Changes to a nanobody against a Calditrichota response regulator

The starting design was a nanobody (VHH) set against a mainly helical patch of a response regulator from Calditrichota, possibly one domain of the full protein. All structures and binding effects described here were predicted by computation, not measured.

Target sequence: MRALIVEDNFTNRKILQRFLEDKFETDVAVDGLEAVAAFQEALNEGKPYNVIFLDIMMPNKDGMEVLRDIREYEEKRGIMGLDGVKIIMTSSLEGNHDILNAFKAGCEAYIVKPYNKQQIEARLAELGCDTVTV

Starting nanobody, numbered sequentially rather than by an antibody scheme: QVQLVESGGGLVQAGGSLRLSCAASGFTSGYFIMHWYRQAPGKEREWVAAIDLEDDETHYADSVKGRFTISRDNAKNTVYLQMNSLKPEDTAVYYCNVIVITKNYDVPSYWGQGTQVTVSS

Co-folded model of the target and the binder:
Amino acid sequence: MRALIVEDNFTNRKILQRFLEDKFETDVAVDGLEAVAAFQEALNEGKPYNVIFLDIMMPNKDGMEVLRDIREYEEKRGIMGLDGVKIIMTSSLEGNHDILNAFKAGCEAYIVKPYNKQQIEARLAELGCDTVTV
Amino acid sequence: QVQLVESGGGLVQAGGSLRLSCAASGFTSGYFIMHWYRQAPGKEREWVAAIDLEDDETHYADSVKGRFTISRDNAKNTVYLQMNSLKPEDTAVYYCNVIVITKNYDVPSYWGQGTQVTVSS
């Protein structure tokens, strides 16, 4: 399985990579522009990501903008919601409005920082992304 | 437990250089990310630089890029901060920090006691 980690904080990227490395081939994007480019390249090469961990608060292009861009790109290619990449939003924000807005925009799950492996594994299990061992 | 001891601080003139050391002991199993932070009087603690001890990847705050270099010595379990072209604004207590990424789903963090760096104009 392939995962894309979209996180501008160096330490948070490393934490997620270590939590995922036994089950996923991981790539990293440090901002929203890199994230959209990586998603499109993987899809066009026929090796799409199974899941994206997408930080909301990033400079230049934030995670909500990335989420919308990914869903628009999928729609133009005829990729429907259940067939689209699984997107788990990550954020320090725990307000109900922020969480609801992310789901309305088309993410599948939301994790409030700081990360722990149990939260990550629970969200992956909910999305069916945890059944294959490396 | 993990213990961190900073050294190498002191008084230096602007434009000068210092090398800080962080000696680490008491390692547990896991992946280690070492950081330098600093705190000037009356200011909040500020992140300076990081190194991932697994692959030696480094990252720097914008305020120190090109002047400071973080590195490590595997044989001595020591992380360094080489500080060049020092400015009065670099005056602070410098702290070493480690984040341990464990297989037990914890991410514990350990701090040293700090070492004073004073840059005179």

In the nanobody's CDR1, Tyr31 lay against target Arg18, Ile33 touched target Thr11 and Lys14, and His35 hydrogen-bonded to Thr11. CDR2 covered target Phe10 and formed salt bridges from Asp52, Asp55 and Glu57 to target Lys14, with Asp52 also reaching Arg18. In CDR3, Ile99 touched target Thr11, Ile101 and Val107 met target Ile15 and Phe19, and Tyr105 rested on target Lys117. Every change below was made to the nanobody.

Round 1. The starting design received E54I and H59S in CDR2, with D106E and V107I in CDR3. Glu54 had touched target Arg18, His59 target Phe10, and Val107 target Ile15 and Phe19, while Asp106 had no lasting contact. The modelled interface improved, and this variant became the current lead. The new side chains kept the same partners. Isoleucine may have filled the hydrophobic patch better than valine, but no single change could be credited.

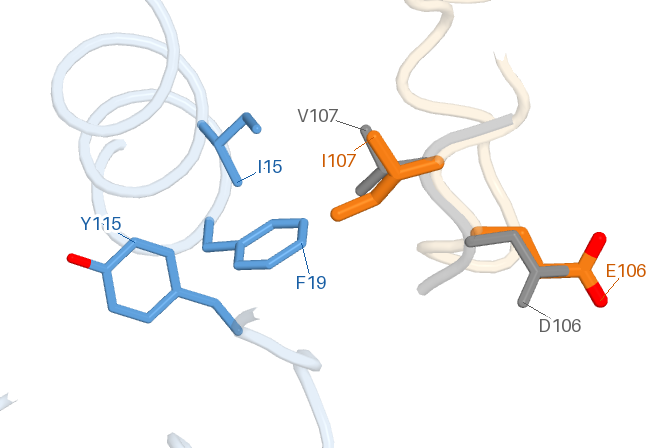
V107I and D106E near target Ile15, Phe19 and Tyr115, with old side chains gray, new ones orange and target residues blue. The close-ups each come from a single predicted structure, whose polar contacts are dashed; only those that persist from model to model count as bonds in the text.

Round 2. Y31L, I33V, D52E and Y105N spanned all three loops. In the current lead, Tyr31 touched target Arg18 and hydrogen-bonded to target Glu21, Ile33 met target Lys14, Asp52 paired with Lys14 and Arg18, and Tyr105 covered target Phe19 and Lys117. Predicted affinity was far lower, and the changes were dropped. No reliable binding position emerged. Shrinking three side chains while lengthening a central acid may have spoiled the fit in several places.

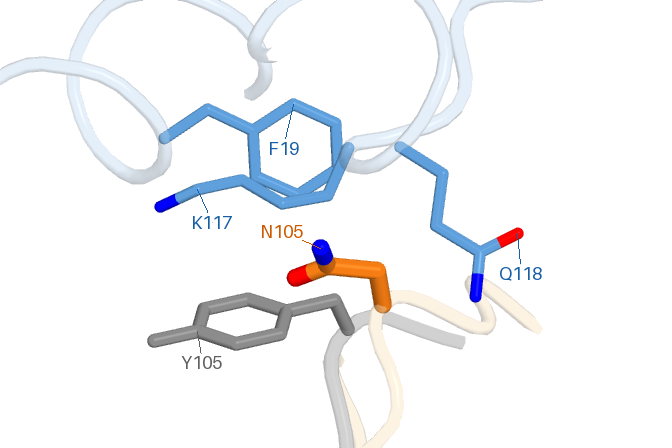
Y105N near target Phe19, Lys117 and Gln118, with the variant overlaid on the earlier pose.

Round 3. E57D and S59H in CDR2 were combined with N104G and P108Y in CDR3. Glu57 had bridged to target Lys14 and, like Ser59, touched target Phe10; Asn104 and Pro108 had no regular partners. The set was predicted to be damaging and was not kept. The model could not place this variant with confidence. A shorter acid might reach Lys14 less easily, and adding glycine while removing proline might loosen CDR3.

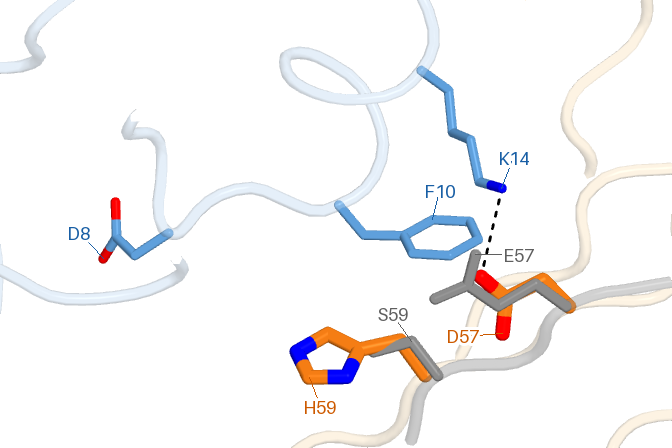
E57D and S59H beside target Asp8, Phe10 and Lys14.

Round 4. Y31D alone replaced the CDR1 tyrosine that lay on target Arg18 and hydrogen-bonded to target Glu21. It was predicted to be tolerated, with no clear gain, so the current lead stayed. Asp31 formed a salt bridge with Arg18 but also sat near the negatively charged Glu21. The new attraction may have been offset by that repulsion and the lost hydrogen bond.

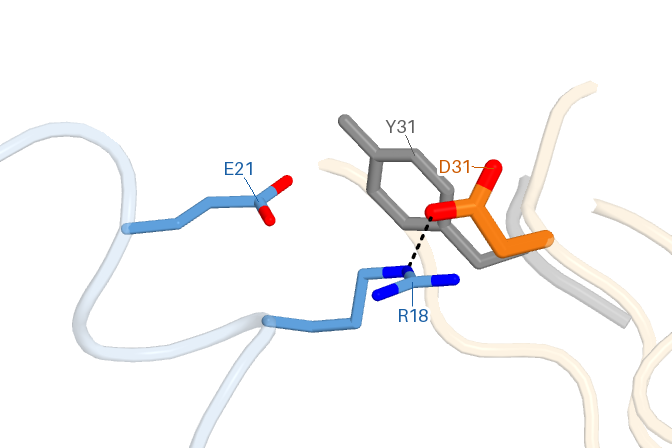
Y31D with target Arg18 and Glu21.

Round 5. D52E, D55Y and E57S altered the CDR2 acids paired with target Lys14, and I101W replaced a CDR3 residue touching target Ile15, Arg18 and Phe19. The modelled interface deteriorated sharply, and the variant was discarded. Its placement on the target was uncertain. Removing two acids probably weakened the charge match with Lys14, although crowding by tryptophan could also have contributed.

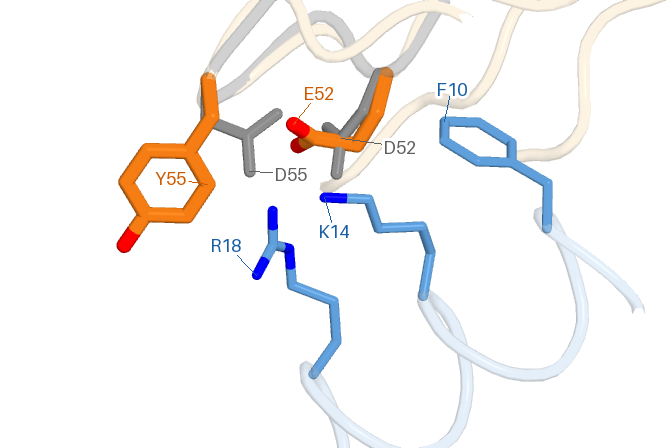
D55Y and D52E near target Phe10, Lys14 and Arg18, with the variant superimposed on the earlier pose.

Round 6. H35I replaced the CDR1 hydrogen-bond partner of target Thr11, and I54W enlarged a CDR2 residue resting on target Arg18. The pair was predicted to destabilize the complex severely and went no further. No dependable pose was found. Isoleucine cannot make histidine's side-chain hydrogen bond, which offered one explanation; the bulk of Trp54 offered another.

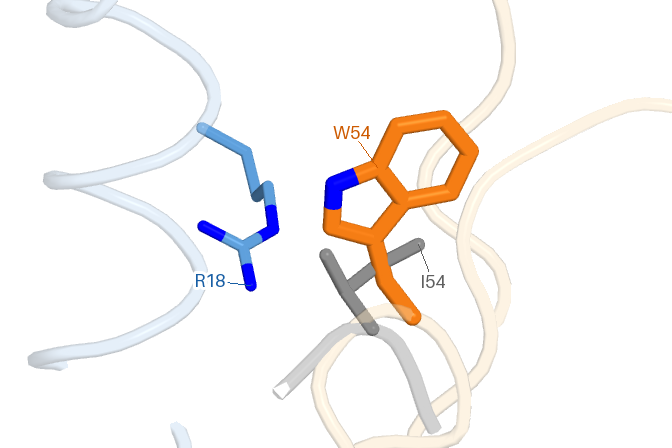
I54W next to target Arg18.

Round 7. D52G and S59N in CDR2 came with I101G and I107Y in CDR3. Asp52 had paired with target Lys14 and Arg18, Ser59 had touched target Phe10, and both isoleucines had met target Ile15 and Phe19. Predicted affinity was much lower, leaving the current lead in place. The variant had no trustworthy docking position. The glycines removed both a charge and hydrophobic surface, plausibly undermining both loops.

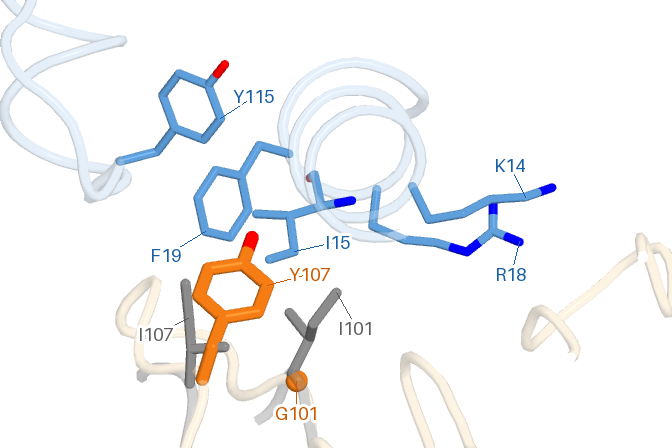
I107Y and I101G near target Lys14, Ile15, Arg18 and Phe19, with the variant overlaid on the earlier pose.

Round 8. Y31W put a larger ring where Tyr31 had contacted target Arg18 and Glu21. The modelled interface was essentially unchanged in quality, and the change was not adopted. Trp31 still lay against Arg18 but lacked the hydrogen bond to Glu21. Together with round 4, this suggested a permissive position where that bond was dispensable.

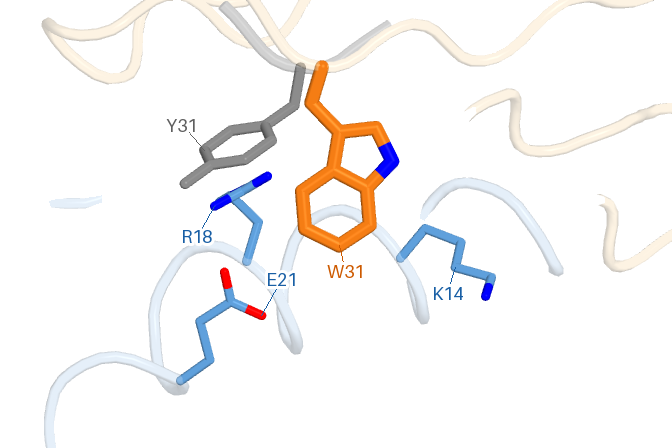
Y31W among target Lys14, Arg18 and Glu21.

Round 9. Y31D was paired with S109E in CDR3. Tyr31 had contacted target Arg18 and Glu21, whereas Ser109 had no persistent target contact. The combination was predicted to be advantageous and became the current lead. Asp31 bridged to Arg18, and nanobody Tyr105 gained a hydrogen bond to it, while Asp52 and Ile54 lost their Arg18 contacts. Since Y31D alone had been neutral, S109E appeared to matter, at least in this pairing. Glu109 had no steady partner, so its effect was presumably indirect, perhaps through charge or loop shape.

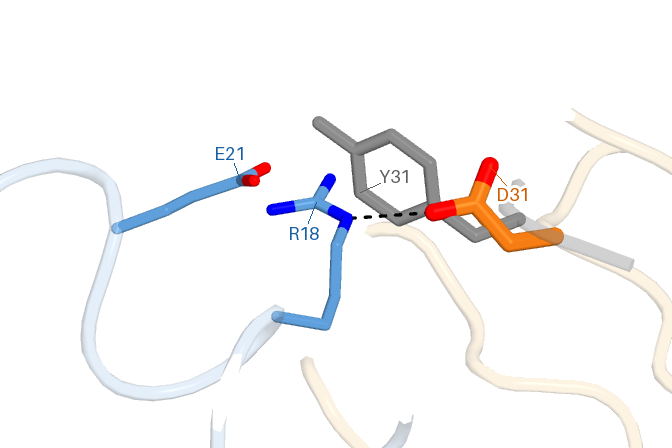
Y31D beside target Arg18 and Glu21.

Round 10. D31S replaced the CDR1 acid paired with target Arg18, and I101R replaced the CDR3 isoleucine lying on target Ile15 and Arg18. The modelled interface deteriorated greatly, and neither change was retained. Ser31 made no lasting contact, and Arg101 sat close to Arg18. Nanobody Phe32 gained contacts with target Lys14, Ile15 and Arg18, while Tyr105 lost its hydrogen bond and its contact with target Phe19. Trading attraction for repulsion at Arg18 was the likely cause.

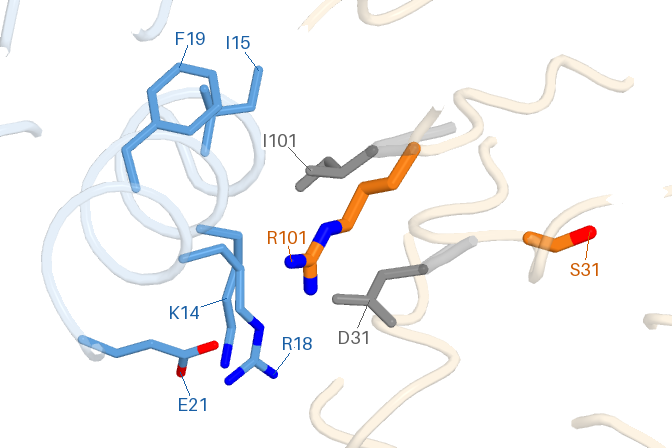
I101R and D31S near target Lys14, Ile15, Arg18 and Phe19.

Round 11. S59R changed a CDR2 contact with target Phe10. Y105F removed the hydroxyl from a CDR3 ring that hydrogen-bonded to target Arg18 and touched target Phe19 and Lys117. Predicted affinity was lower, so the current lead stood. Arg59 still met Phe10 but approached the positively charged target Arg13, and Phe105 kept Phe19 and Lys117 while losing Arg18. Either the repulsion or the lost contact could have been responsible.

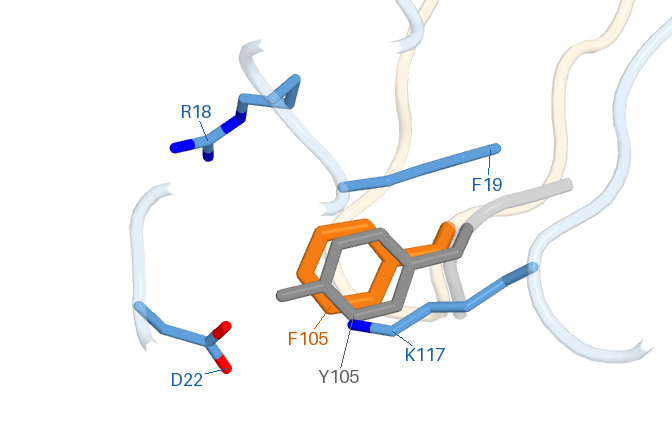
Y105F with target Arg18, Phe19, Asp22 and Lys117.

Round 12. D52N alone altered the CDR2 aspartate that touched target Phe10 and formed a salt bridge with target Lys14. It was predicted to be highly damaging and was rejected. The model no longer settled on a credible pose. Asparagine is nearly the same size as aspartate but neutral, so the charge itself appeared important. Its loss could also have contributed in round 7.

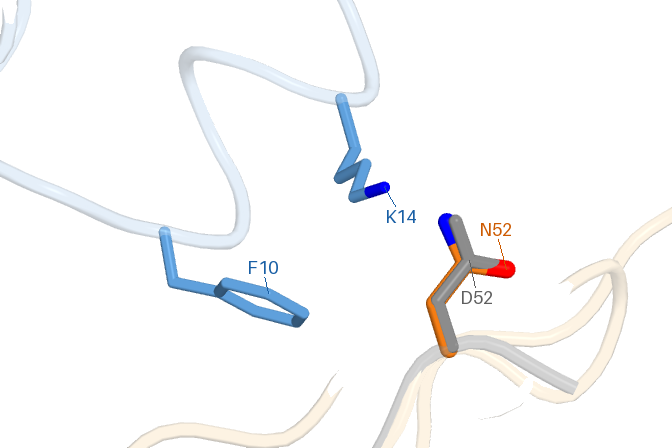
D52N near target Phe10 and Lys14, with the variant superimposed on the earlier pose.

Round 13. L53S substituted a small polar residue for a CDR2 leucine with no consistent target contact. The change was predicted to stabilize the complex, making this variant the current lead. Ser53 only grazed target Arg18, but nanobody Asp31 and Ile33 now lay against that arginine, and Asp52 regained its salt bridge to it. Ile101 lost contact with target Ile15, and Tyr105 lost its hydrogen bond to Arg18. The smaller side chain may have let the loops settle around the arginine.

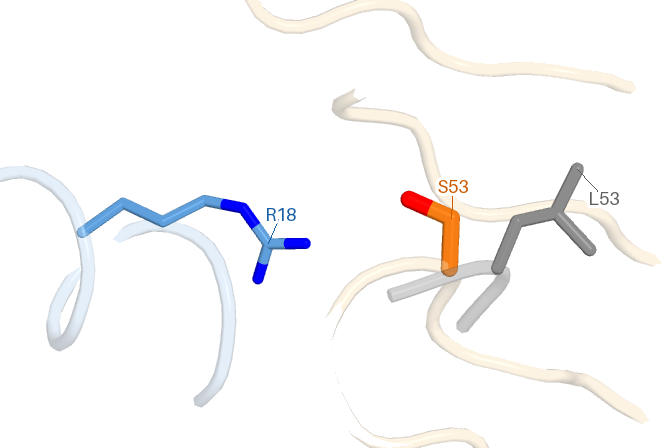
L53S next to target Arg18.

Round 14. I33L and H35S in CDR1 accompanied I101Q and Y105I in CDR3. Ile33 had touched target Thr11, Lys14 and Arg18, His35 had hydrogen-bonded to Thr11, Ile101 had met Arg18, and Tyr105 had covered target Phe19 and Lys117. Predicted affinity was far lower, and the set was abandoned. Leu33 lost Arg18, Ser35 scarcely reached Thr11, and Ile105 touched target Gln118 in place of the tyrosine's partners, though Gln101 still met Arg18. These losses probably added up.

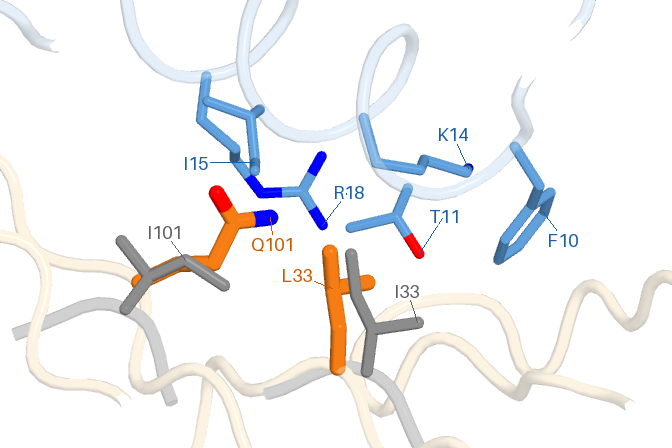
I33L and I101Q among target Thr11, Lys14, Ile15 and Arg18.

Round 15. D52T, I54F, T58F and S59G all lay in CDR2. Asp52 had bridged to target Lys14 and Arg18, Ile54 had brushed Arg18, and Thr58 and Ser59 had touched target Phe10, the former only lightly. The modelled interface deteriorated markedly, so the current lead remained. Thr52 kept contact with Phe10 and Lys14 but formed no salt bridges, Phe58 and Gly59 only skimmed Phe10, and Ile33 lost Arg18. Phe54 lay on Lys14 and Arg18, and nanobody Trp47 reached Phe10. As round 12 suggested, the missing charge probably outweighed the added aromatic contact.

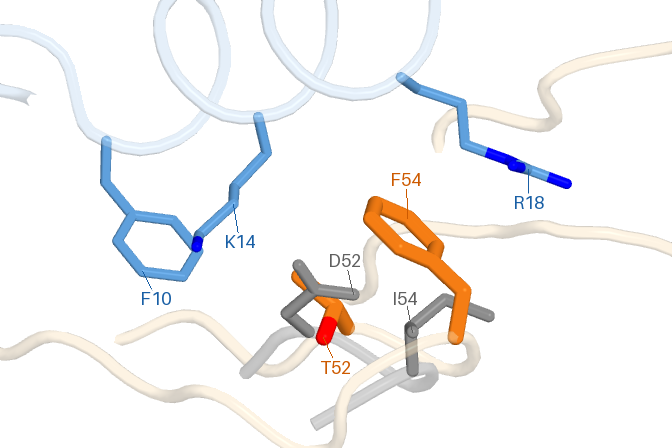
D52T and I54F with target Phe10, Lys14 and Arg18.

Round 16. Y105W enlarged the CDR3 ring resting on target Phe19 and Lys117. The change was predicted to be tolerated, with about the same result, and was not carried forward. Trp105 kept both partners and also reached target Arg18. Either ring seemed able to cover this surface, with the extra reach adding little.

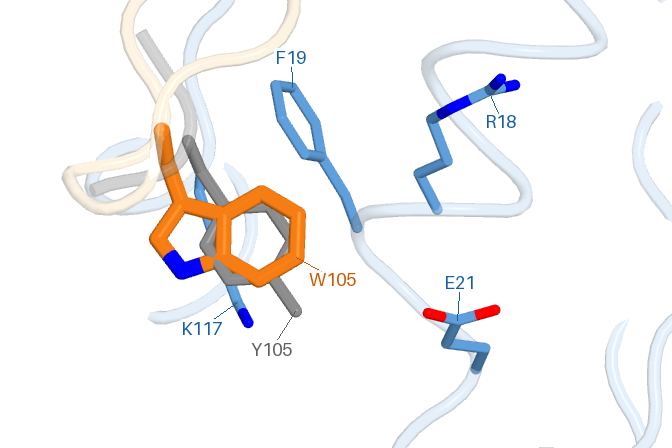
Y105W near target Arg18, Phe19, Glu21 and Lys117.

Round 17. D31Y, D52W, I101W and Y105M involved all three loops. Asp31, Asp52 and Ile101 had all contacted target Arg18, Asp52 had also paired with target Lys14, and Tyr105 had lain on target Phe19 and Lys117. The set was predicted to destabilize the complex strongly and was dropped. No convincing pose remained. Losing Asp52 might have been enough, and the large rings may have added crowding.

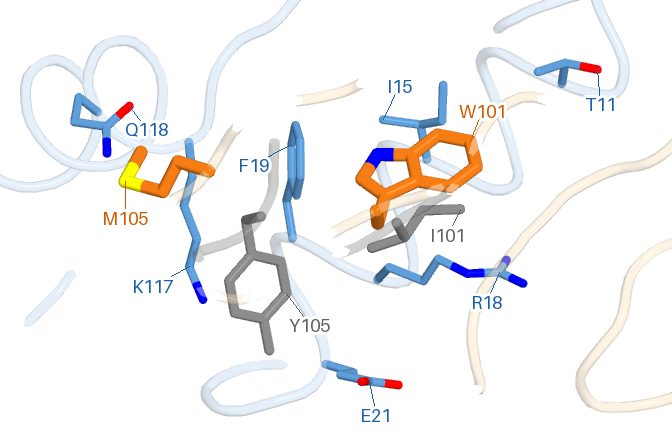
Y105M and I101W near target Ile15, Arg18, Phe19 and Lys117, with the variant overlaid on the earlier pose.

The best design overall came from round 13 and carried Y31D, L53S, E54I, H59S, D106E, V107I and S109E. Its predicted affinity was far higher than that of the starting design, although confidence in its modelled interface was only moderate.

Final nanobody: QVQLVESGGGLVQAGGSLRLSCAASGFTSGDFIMHWYRQAPGKEREWVAAIDSIDDETSYADSVKGRFTISRDNAKNTVYLQMNSLKPEDTAVYYCNVIVITKNYEIPEYWGQGTQVTVSS

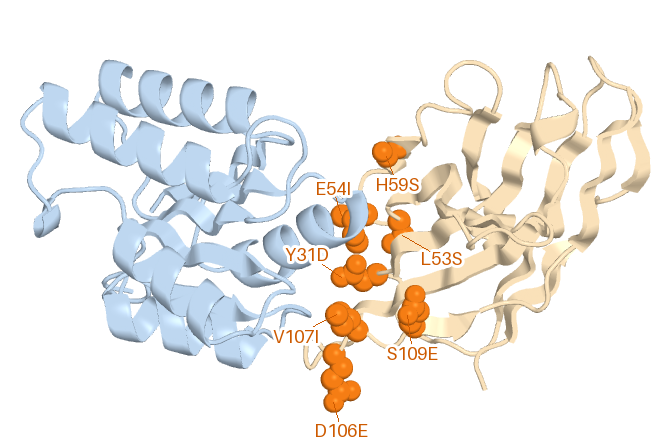
The final complex, with the target pale blue, the nanobody pale orange and side chains that differ from the start as orange spheres.

Against this target, the predictions favored acidic side chains around its Lys14 and Arg18. Nanobody Asp52 had the clearest support: every variant replacing it fared far worse, including asparagine alone and combinations containing glutamate. Asp55 and Glu57 completed the cluster at Lys14, though neither was tested separately. Position 31 accepted aspartate, tyrosine or tryptophan, and serine was preferred to leucine at 53.

Around those charges, the favored design used Ala50 and Ser59 against target Phe10, His35 as a hydrogen-bond partner for target Thr11, and isoleucines at 33, 101 and 107 along target Thr11, Lys14, Ile15 and Arg18. Tyrosine or tryptophan at 105 suited target Phe19 and Lys117. The predictions argued most firmly against neutralizing Asp52. On evidence from combined changes only, they also discouraged replacing His35 or Ile101, removing the ring at 105, and placing positive charge near target Arg13 or Arg18.